# Fitting a minibinder to a VapC ribonuclease

A proline sits in a surface loop of our target, just past the end of a helix and between a leucine and a glutamine. Its ring offers a small nonpolar surface, while the backbone nearby offers partners for hydrogen bonds. The target is a VapC toxin family PIN domain ribonuclease from Phreatobacter, and the design facing it is an 85-residue minibinder.

Target sequence: MDAIDTNILVRIIIRDDEDMYRRAAAALSQGPVLVPTTVLLEAEWVLRGRYGLDRDAIADSLTAFLGLPQVETQTPDAIHSALKLMRAGIDFADALHLSTAAPARRFVTLDVPLARRAQRLATPTPVSLA

Starting binder: GESERERALERFVKSVDLDDDAFERAYRELVEASAGDDDALERVERLYRYLVEAKEKYRRYAEKGFPPVDDRLFARIVLAIFLDR

Nothing here rests on measurement: every structure and every effect on binding is a computed prediction.

The binder's third helix runs past that proline, target Pro69, and its fourth helix reaches from target Ala64 toward Tyr21. The loop between them touches target Asp60 and His80. All mutations are in the binder. Each trial starts from the best design so far, the current lead, and only improvements carry forward.

## Helix 3 and the target's proline loop

Trial 1 puts methionine in place of Ala54 and leucine in place of Tyr61. When the pair is modeled, the complex is destabilized. In the starting design, Ala54 rests against target Pro69 and Tyr61 against target His80. The mutant cannot be placed reliably on the target, so there are no new contacts to show which mutation does the harm.

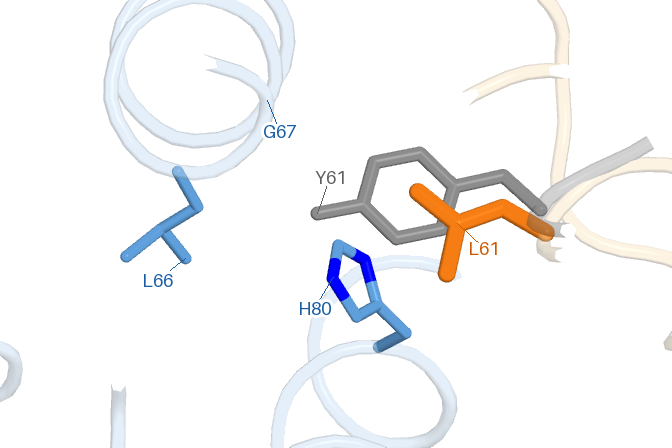
Leucine in place of Tyr61 near target Leu66, Gly67 and His80, with the old side chain gray, the new one orange and target residues blue. Dashes in these pictures mark polar contacts in a single prediction; the text counts only contacts that most of the models share.

Trial 2, valine in place of Tyr50 and leucine in place of Ala54, likely disfavors complex formation strongly. Both original residues touch target Pro69, and Tyr50 also hydrogen bonds to target Gln70. Again no dependable bound structure emerges. Valine cannot make that side-chain bond and leucine may crowd the proline, but both explanations are inferences.

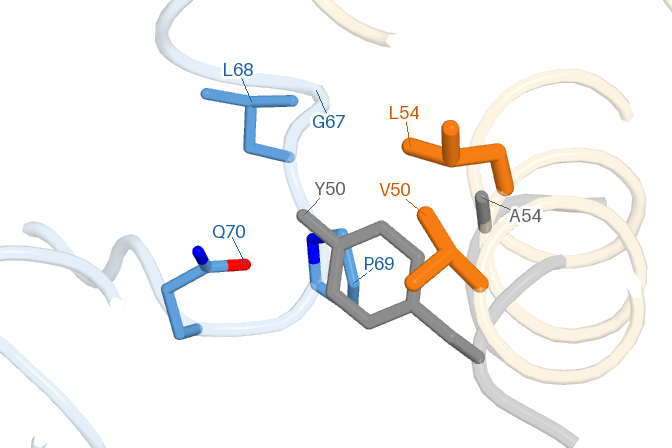
Valine in place of Tyr50 and leucine in place of Ala54, beside target Pro69 and Gln70.

## From target Asp60 to Gln70

Trial 3 brings arginine in place of Glu53 and asparagine in place of Asp70, and contact with the target should strengthen. Arg53 lies against target Pro69 as the glutamate did. Asp70 held a negative charge close to target Asp60, whereas neutral Asn70 keeps the contact without the repulsion. That relief plausibly helps, though neither mutation is tested alone. Both enter the current lead.

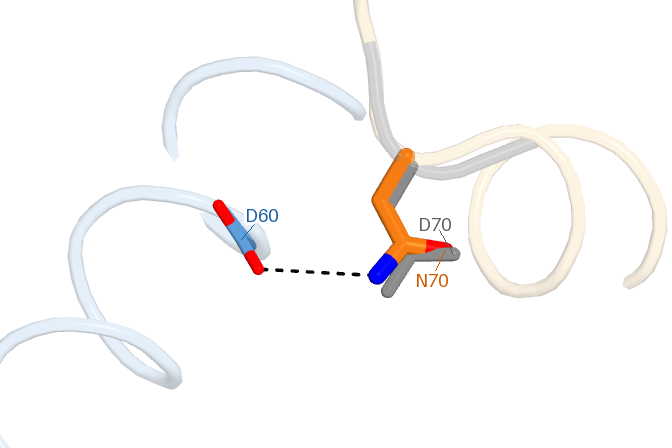
Asparagine in place of Asp70, next to target Asp60.

Relative to the current lead, trial 4's phenylalanine in place of Tyr50 seems to disfavor complex formation. The ring still meets target Pro69 and Gln70, but the hydrogen bond to Gln70 goes with the hydroxyl, suggesting that this polar tip matters. Binder Phe74 also loses its contact with target Leu68.

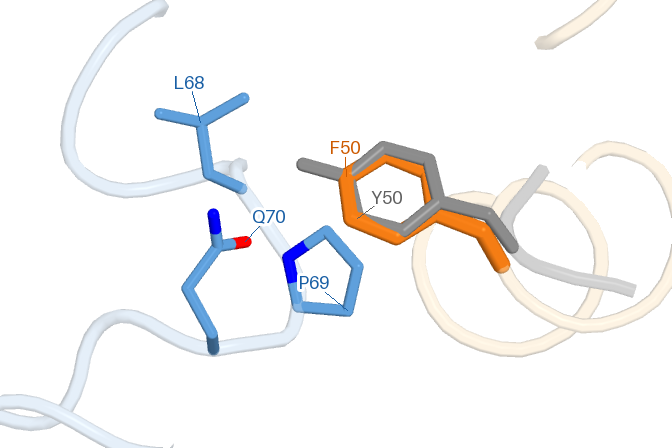
Phenylalanine in place of Tyr50, with target Leu68, Pro69 and Gln70.

In trial 5, with leucine in place of Phe74, predicted binding is worse. Phenylalanine sits against target Leu68, while leucine only grazes that residue and target Ala64. The smaller side chain probably lacks the reach to cover this nonpolar patch.

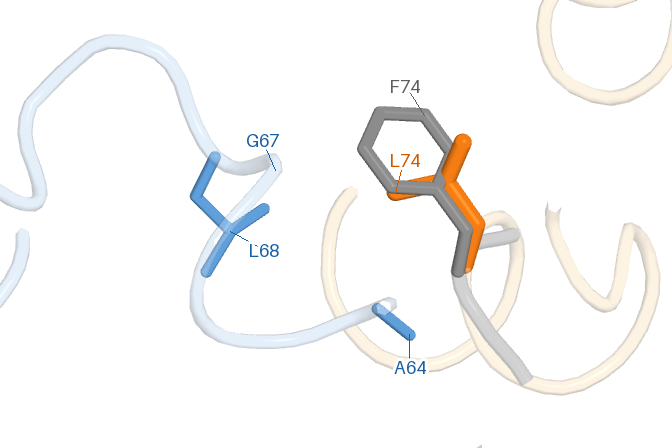
Leucine in place of Phe74, facing target Ala64, Gly67 and Leu68.

## Along the faces of helices 3 and 4

When trial 6 models leucine in place of Ala54 and isoleucine in place of Ala80, the complex is greatly destabilized. The new residues keep their respective partners, target Pro69 and Tyr21. Elsewhere, binder Asn70 leaves target Asp60 and binder Leu73 leaves target Ala64. Extra bulk at either site may lever the surfaces apart.

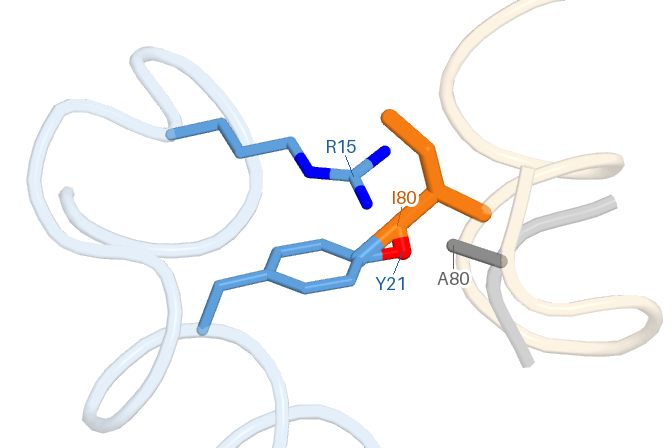
Isoleucine in place of Ala80, near target Arg15 and Tyr21.

Trial 7, proline in place of Tyr58, likely disfavors complex formation. The tyrosine's contact with target Gly67 disappears and proline finds no lasting partner, although binder Lys57 gains contacts with target Leu68 and Pro69. Proline lacks the backbone hydrogen needed in the middle of a helix, so it may distort helix 3.

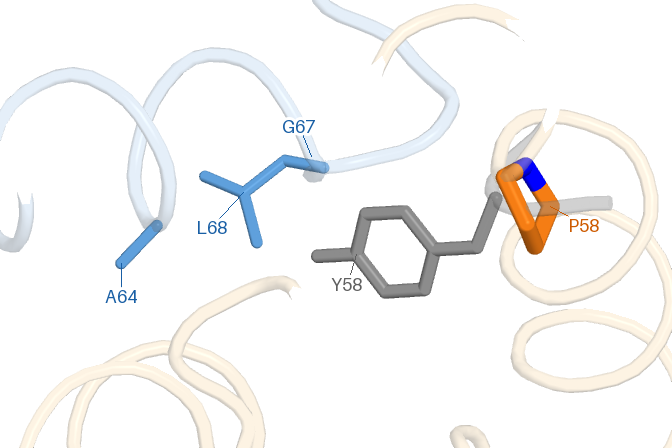
Proline in place of Tyr58, with target Ala64, Gly67 and Leu68.

When trial 8 applies alanine in place of Phe74 and serine in place of Asp84, contact with the target should weaken sharply. Ala74 no longer reaches target Leu68, and Ser84 gives up a salt bridge with target Arg22. Binder Lys64 also loses its packing against target Asp77. New hydrogen bonds from binder Tyr58 and Tyr61 to the target backbone apparently cannot compensate.

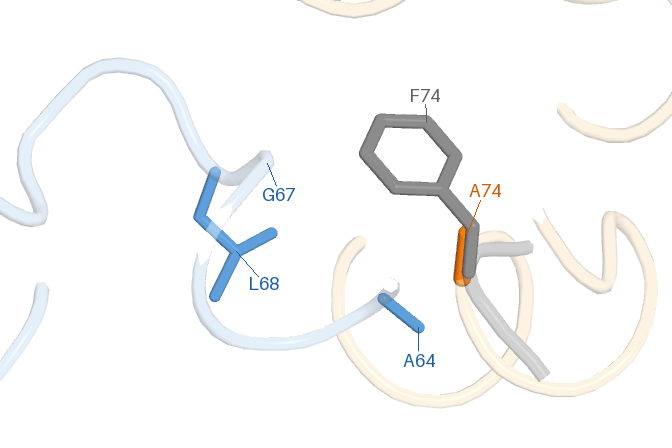
Alanine in place of Phe74, opposite target Ala64, Gly67 and Leu68.

Trial 9 has serine in place of Tyr58 and lysine in place of Asn70. Compared with the current lead, complex formation seems about the same, so neither is kept. Ser58 loses the contact with target Gly67. Lys70 touches target Asp60 but forms no salt bridge, despite the opposite charges.

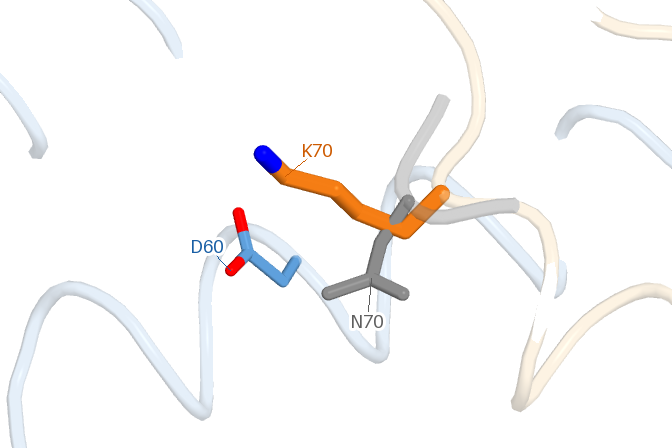
Lysine in place of Asn70, beside target Asp60.

With lysine in place of Tyr58 and aspartate in place of Arg85, predicted binding in trial 10 is essentially unaffected, and the current lead stands. Position 58 again lets go of target Gly67, and position 85 loses a backbone hydrogen bond to target Arg15. Unless the paired mutations cancel out, Tyr58 looks dispensable, which suggests that proline itself is the trouble in trial 7.

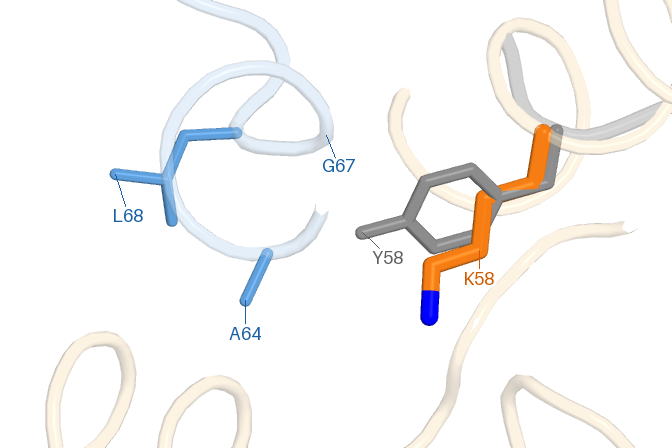
Lysine in place of Tyr58, near target Ala64, Gly67 and Leu68.

## The connecting loop and its neighboring helices

Trial 11 puts arginine in place of Lys55 and valine in place of Leu73, and the modeled complex is stabilized. Position 55 has no consistent target contact before or after. Leu73 lay against target Ser61 and Ala64, while Val73 meets target Asp60.

The shorter side chain may let helix 4 settle differently. The backbones of binder Ala80 and Ile81 now hydrogen bond to target Tyr21, while the helix sheds contacts with target Ile12, Leu28 and Leu68. Binder Phe66 also reaches target Asp77. The two mutations' effects cannot be separated, and both carry forward.

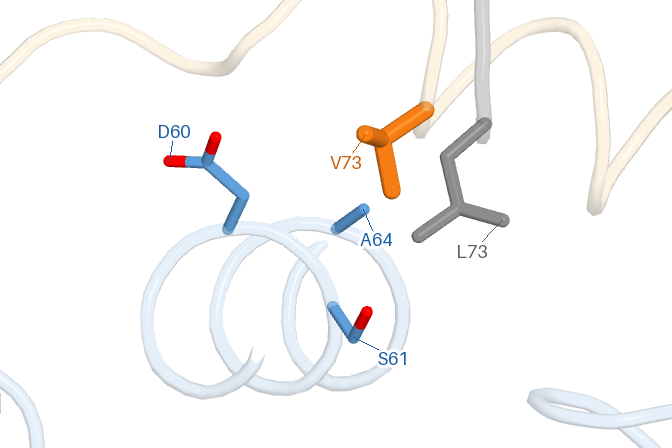
Valine in place of Leu73, with target Asp60, Ser61 and Ala64.

Trial 12, phenylalanine in place of Tyr50 and tyrosine in place of Phe66, likely disfavors complex formation. Tyr66 gains hydrogen bonding to target Asp77 and trades target Ser81 for Pro76, but binder Lys64 stops packing against that aspartate. Phe50 again forfeits the bond to target Gln70. A hydrogen bond added in one place need not repay losses in another.

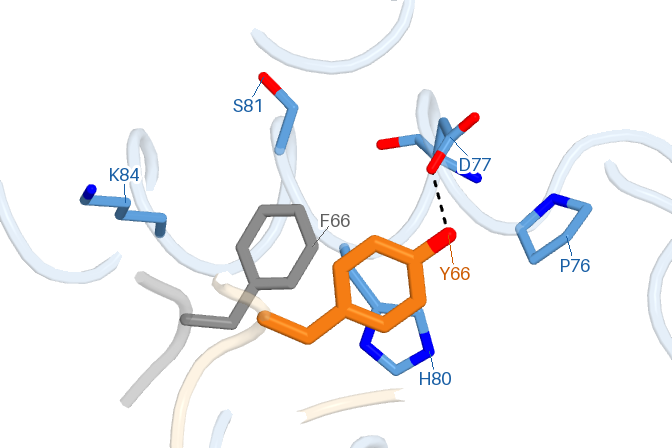
Tyrosine in place of Phe66, among target Pro76, Asp77, His80 and Ser81.

Trial 13 applies leucine in place of Tyr58 and proline in place of Ala80, and contact with the target should strengthen. Leu58 only brushes target Gly67 and drops a hydrogen bond to the backbone of target Ala64. Pro80 nestles against target Arg15 and Tyr21, although the backbone bonds from binder positions 80 and 81 to that tyrosine vanish.

Binder Tyr61, Phe74 and Ile77 gain contacts with target Pro76, Leu68 and Ala64 respectively, so better packing may outweigh the lost bonds. Proline may also be easier to accommodate this late in helix 4. Both mutations join the current lead.

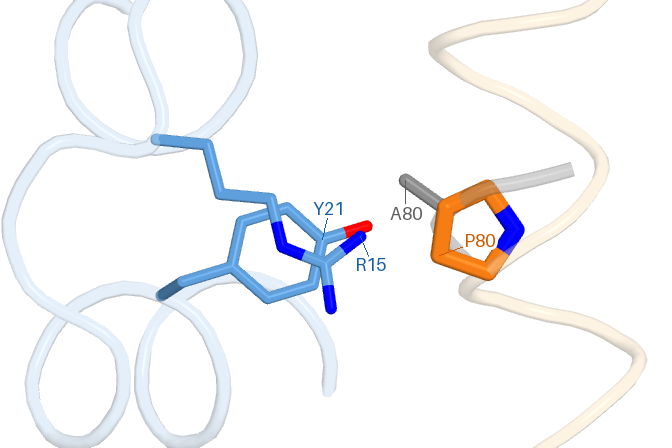
Proline in place of Ala80, beside target Arg15 and Tyr21.

## Around target Leu68 and Pro69

Relative to the current lead, threonine in place of Tyr50 in trial 14 seems to disfavor complex formation. Threonine touches target Pro69, but its hydroxyl is presumably too close to the backbone to reach target Gln70. Binder Ala54, Val73 and Phe74 lose contacts too, while binder Val69 picks up target Thr63.

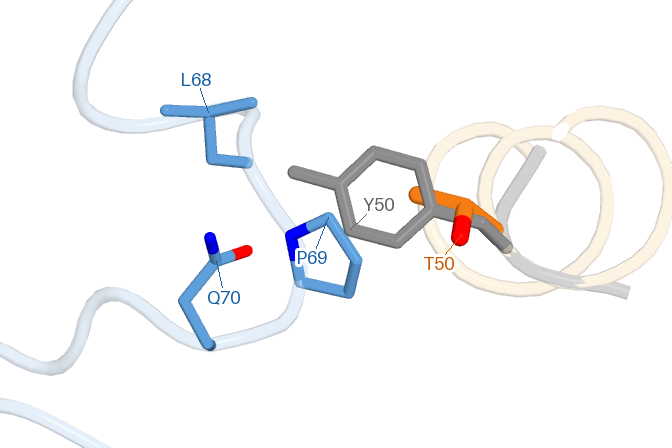
Threonine in place of Tyr50, with target Leu68, Pro69 and Gln70.

In trial 15, with glutamine in place of Tyr50 and proline in place of Ala54, predicted binding is far worse. No trustworthy arrangement replaces the old contacts with target Pro69 and Gln70. Losing the aromatic ring could be responsible, as could a proline within helix 3.

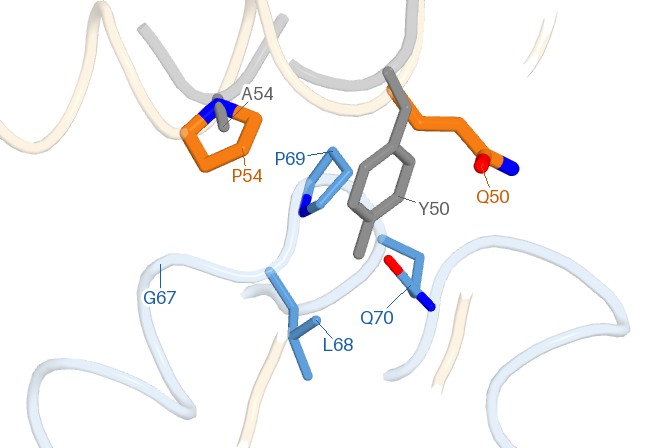
Glutamine in place of Tyr50 and proline in place of Ala54, near target Pro69 and Gln70.

When trial 16 models methionine in place of Ile81, the complex is stabilized. Isoleucine only skimmed target Tyr21, Ala25 and Ser29. Methionine reaches target Leu68, and its backbone restores the hydrogen bond to target Tyr21. A longer, unbranched chain probably fits this nonpolar surface better, and it becomes part of the current lead.

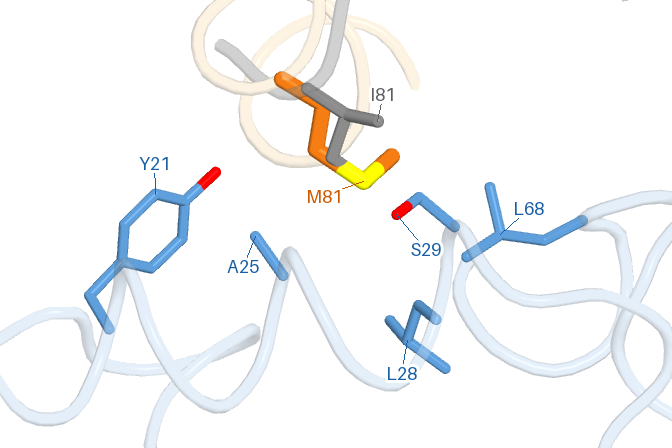
Methionine in place of Ile81, with target Tyr21, Ala25, Ser29 and Leu68.

Trial 17 applies histidine in place of Arg53 and tyrosine in place of Asn70, and contact with the target should weaken greatly. His53 still touches target Pro69, but Tyr70 loses both the packing and the hydrogen bond that asparagine has by now with target Asp60. Nearby contacts reshuffle, with binder Gly65 releasing target Lys84 and binder Pro67 gaining target Arg87. The bulky tyrosine may displace the loop, though histidine could share the blame.

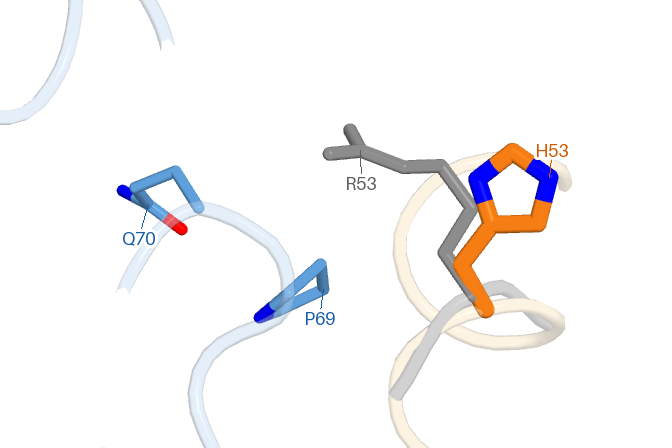
Histidine in place of Arg53, next to target Pro69 and Gln70.

## The whole interface

The best design comes from trial 16 and carries Arg53, Arg55, Leu58, Asn70, Val73, Pro80 and Met81. Its predicted binding is far better than that of the start, and its interface is modeled with confidence.

Final binder: GESERERALERFVKSVDLDDDAFERAYRELVEASAGDDDALERVERLYRYLVRAREKLRRYAEKGFPPVNDRVFARIVLPMFLDR

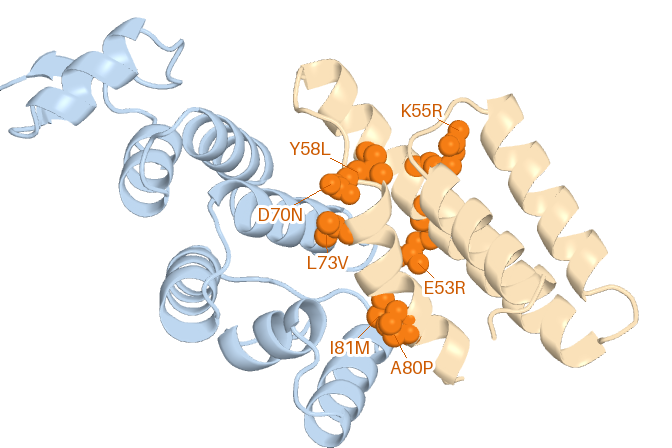
The final complex, with the target pale blue, the binder pale orange and side chains that differ from the start as orange spheres.

At the target's proline loop, the predictions favor tyrosine at binder position 50, with a ring for target Pro69 and a hydroxyl for target Gln70. Alanine looks safest at 54, although its replacements all come paired with other mutations. Binder Lys57 hydrogen bonds to the target backbone here, and Lys64 forms a salt bridge with target Asp77, but neither is tested. Aromatic residues at binder positions 61 and 66 cover target His80.

Opposite target Asp60, the favored design has a neutral hydrogen bonder, Asn70, and a compact Val73. Target Ala64 and Leu68 are met by large nonpolar side chains, binder Phe74, Ile77 and Met81. Binder Pro80 lies against target Tyr21, and Asp84 now pairs with target Arg15.

The predictions argue against replacing Tyr50, shrinking Phe74 or putting proline within helix 3. More tentatively, since the evidence comes from paired mutations, they discourage extra bulk at binder position 54, isoleucine at 80, and an acid or a large aromatic at 70.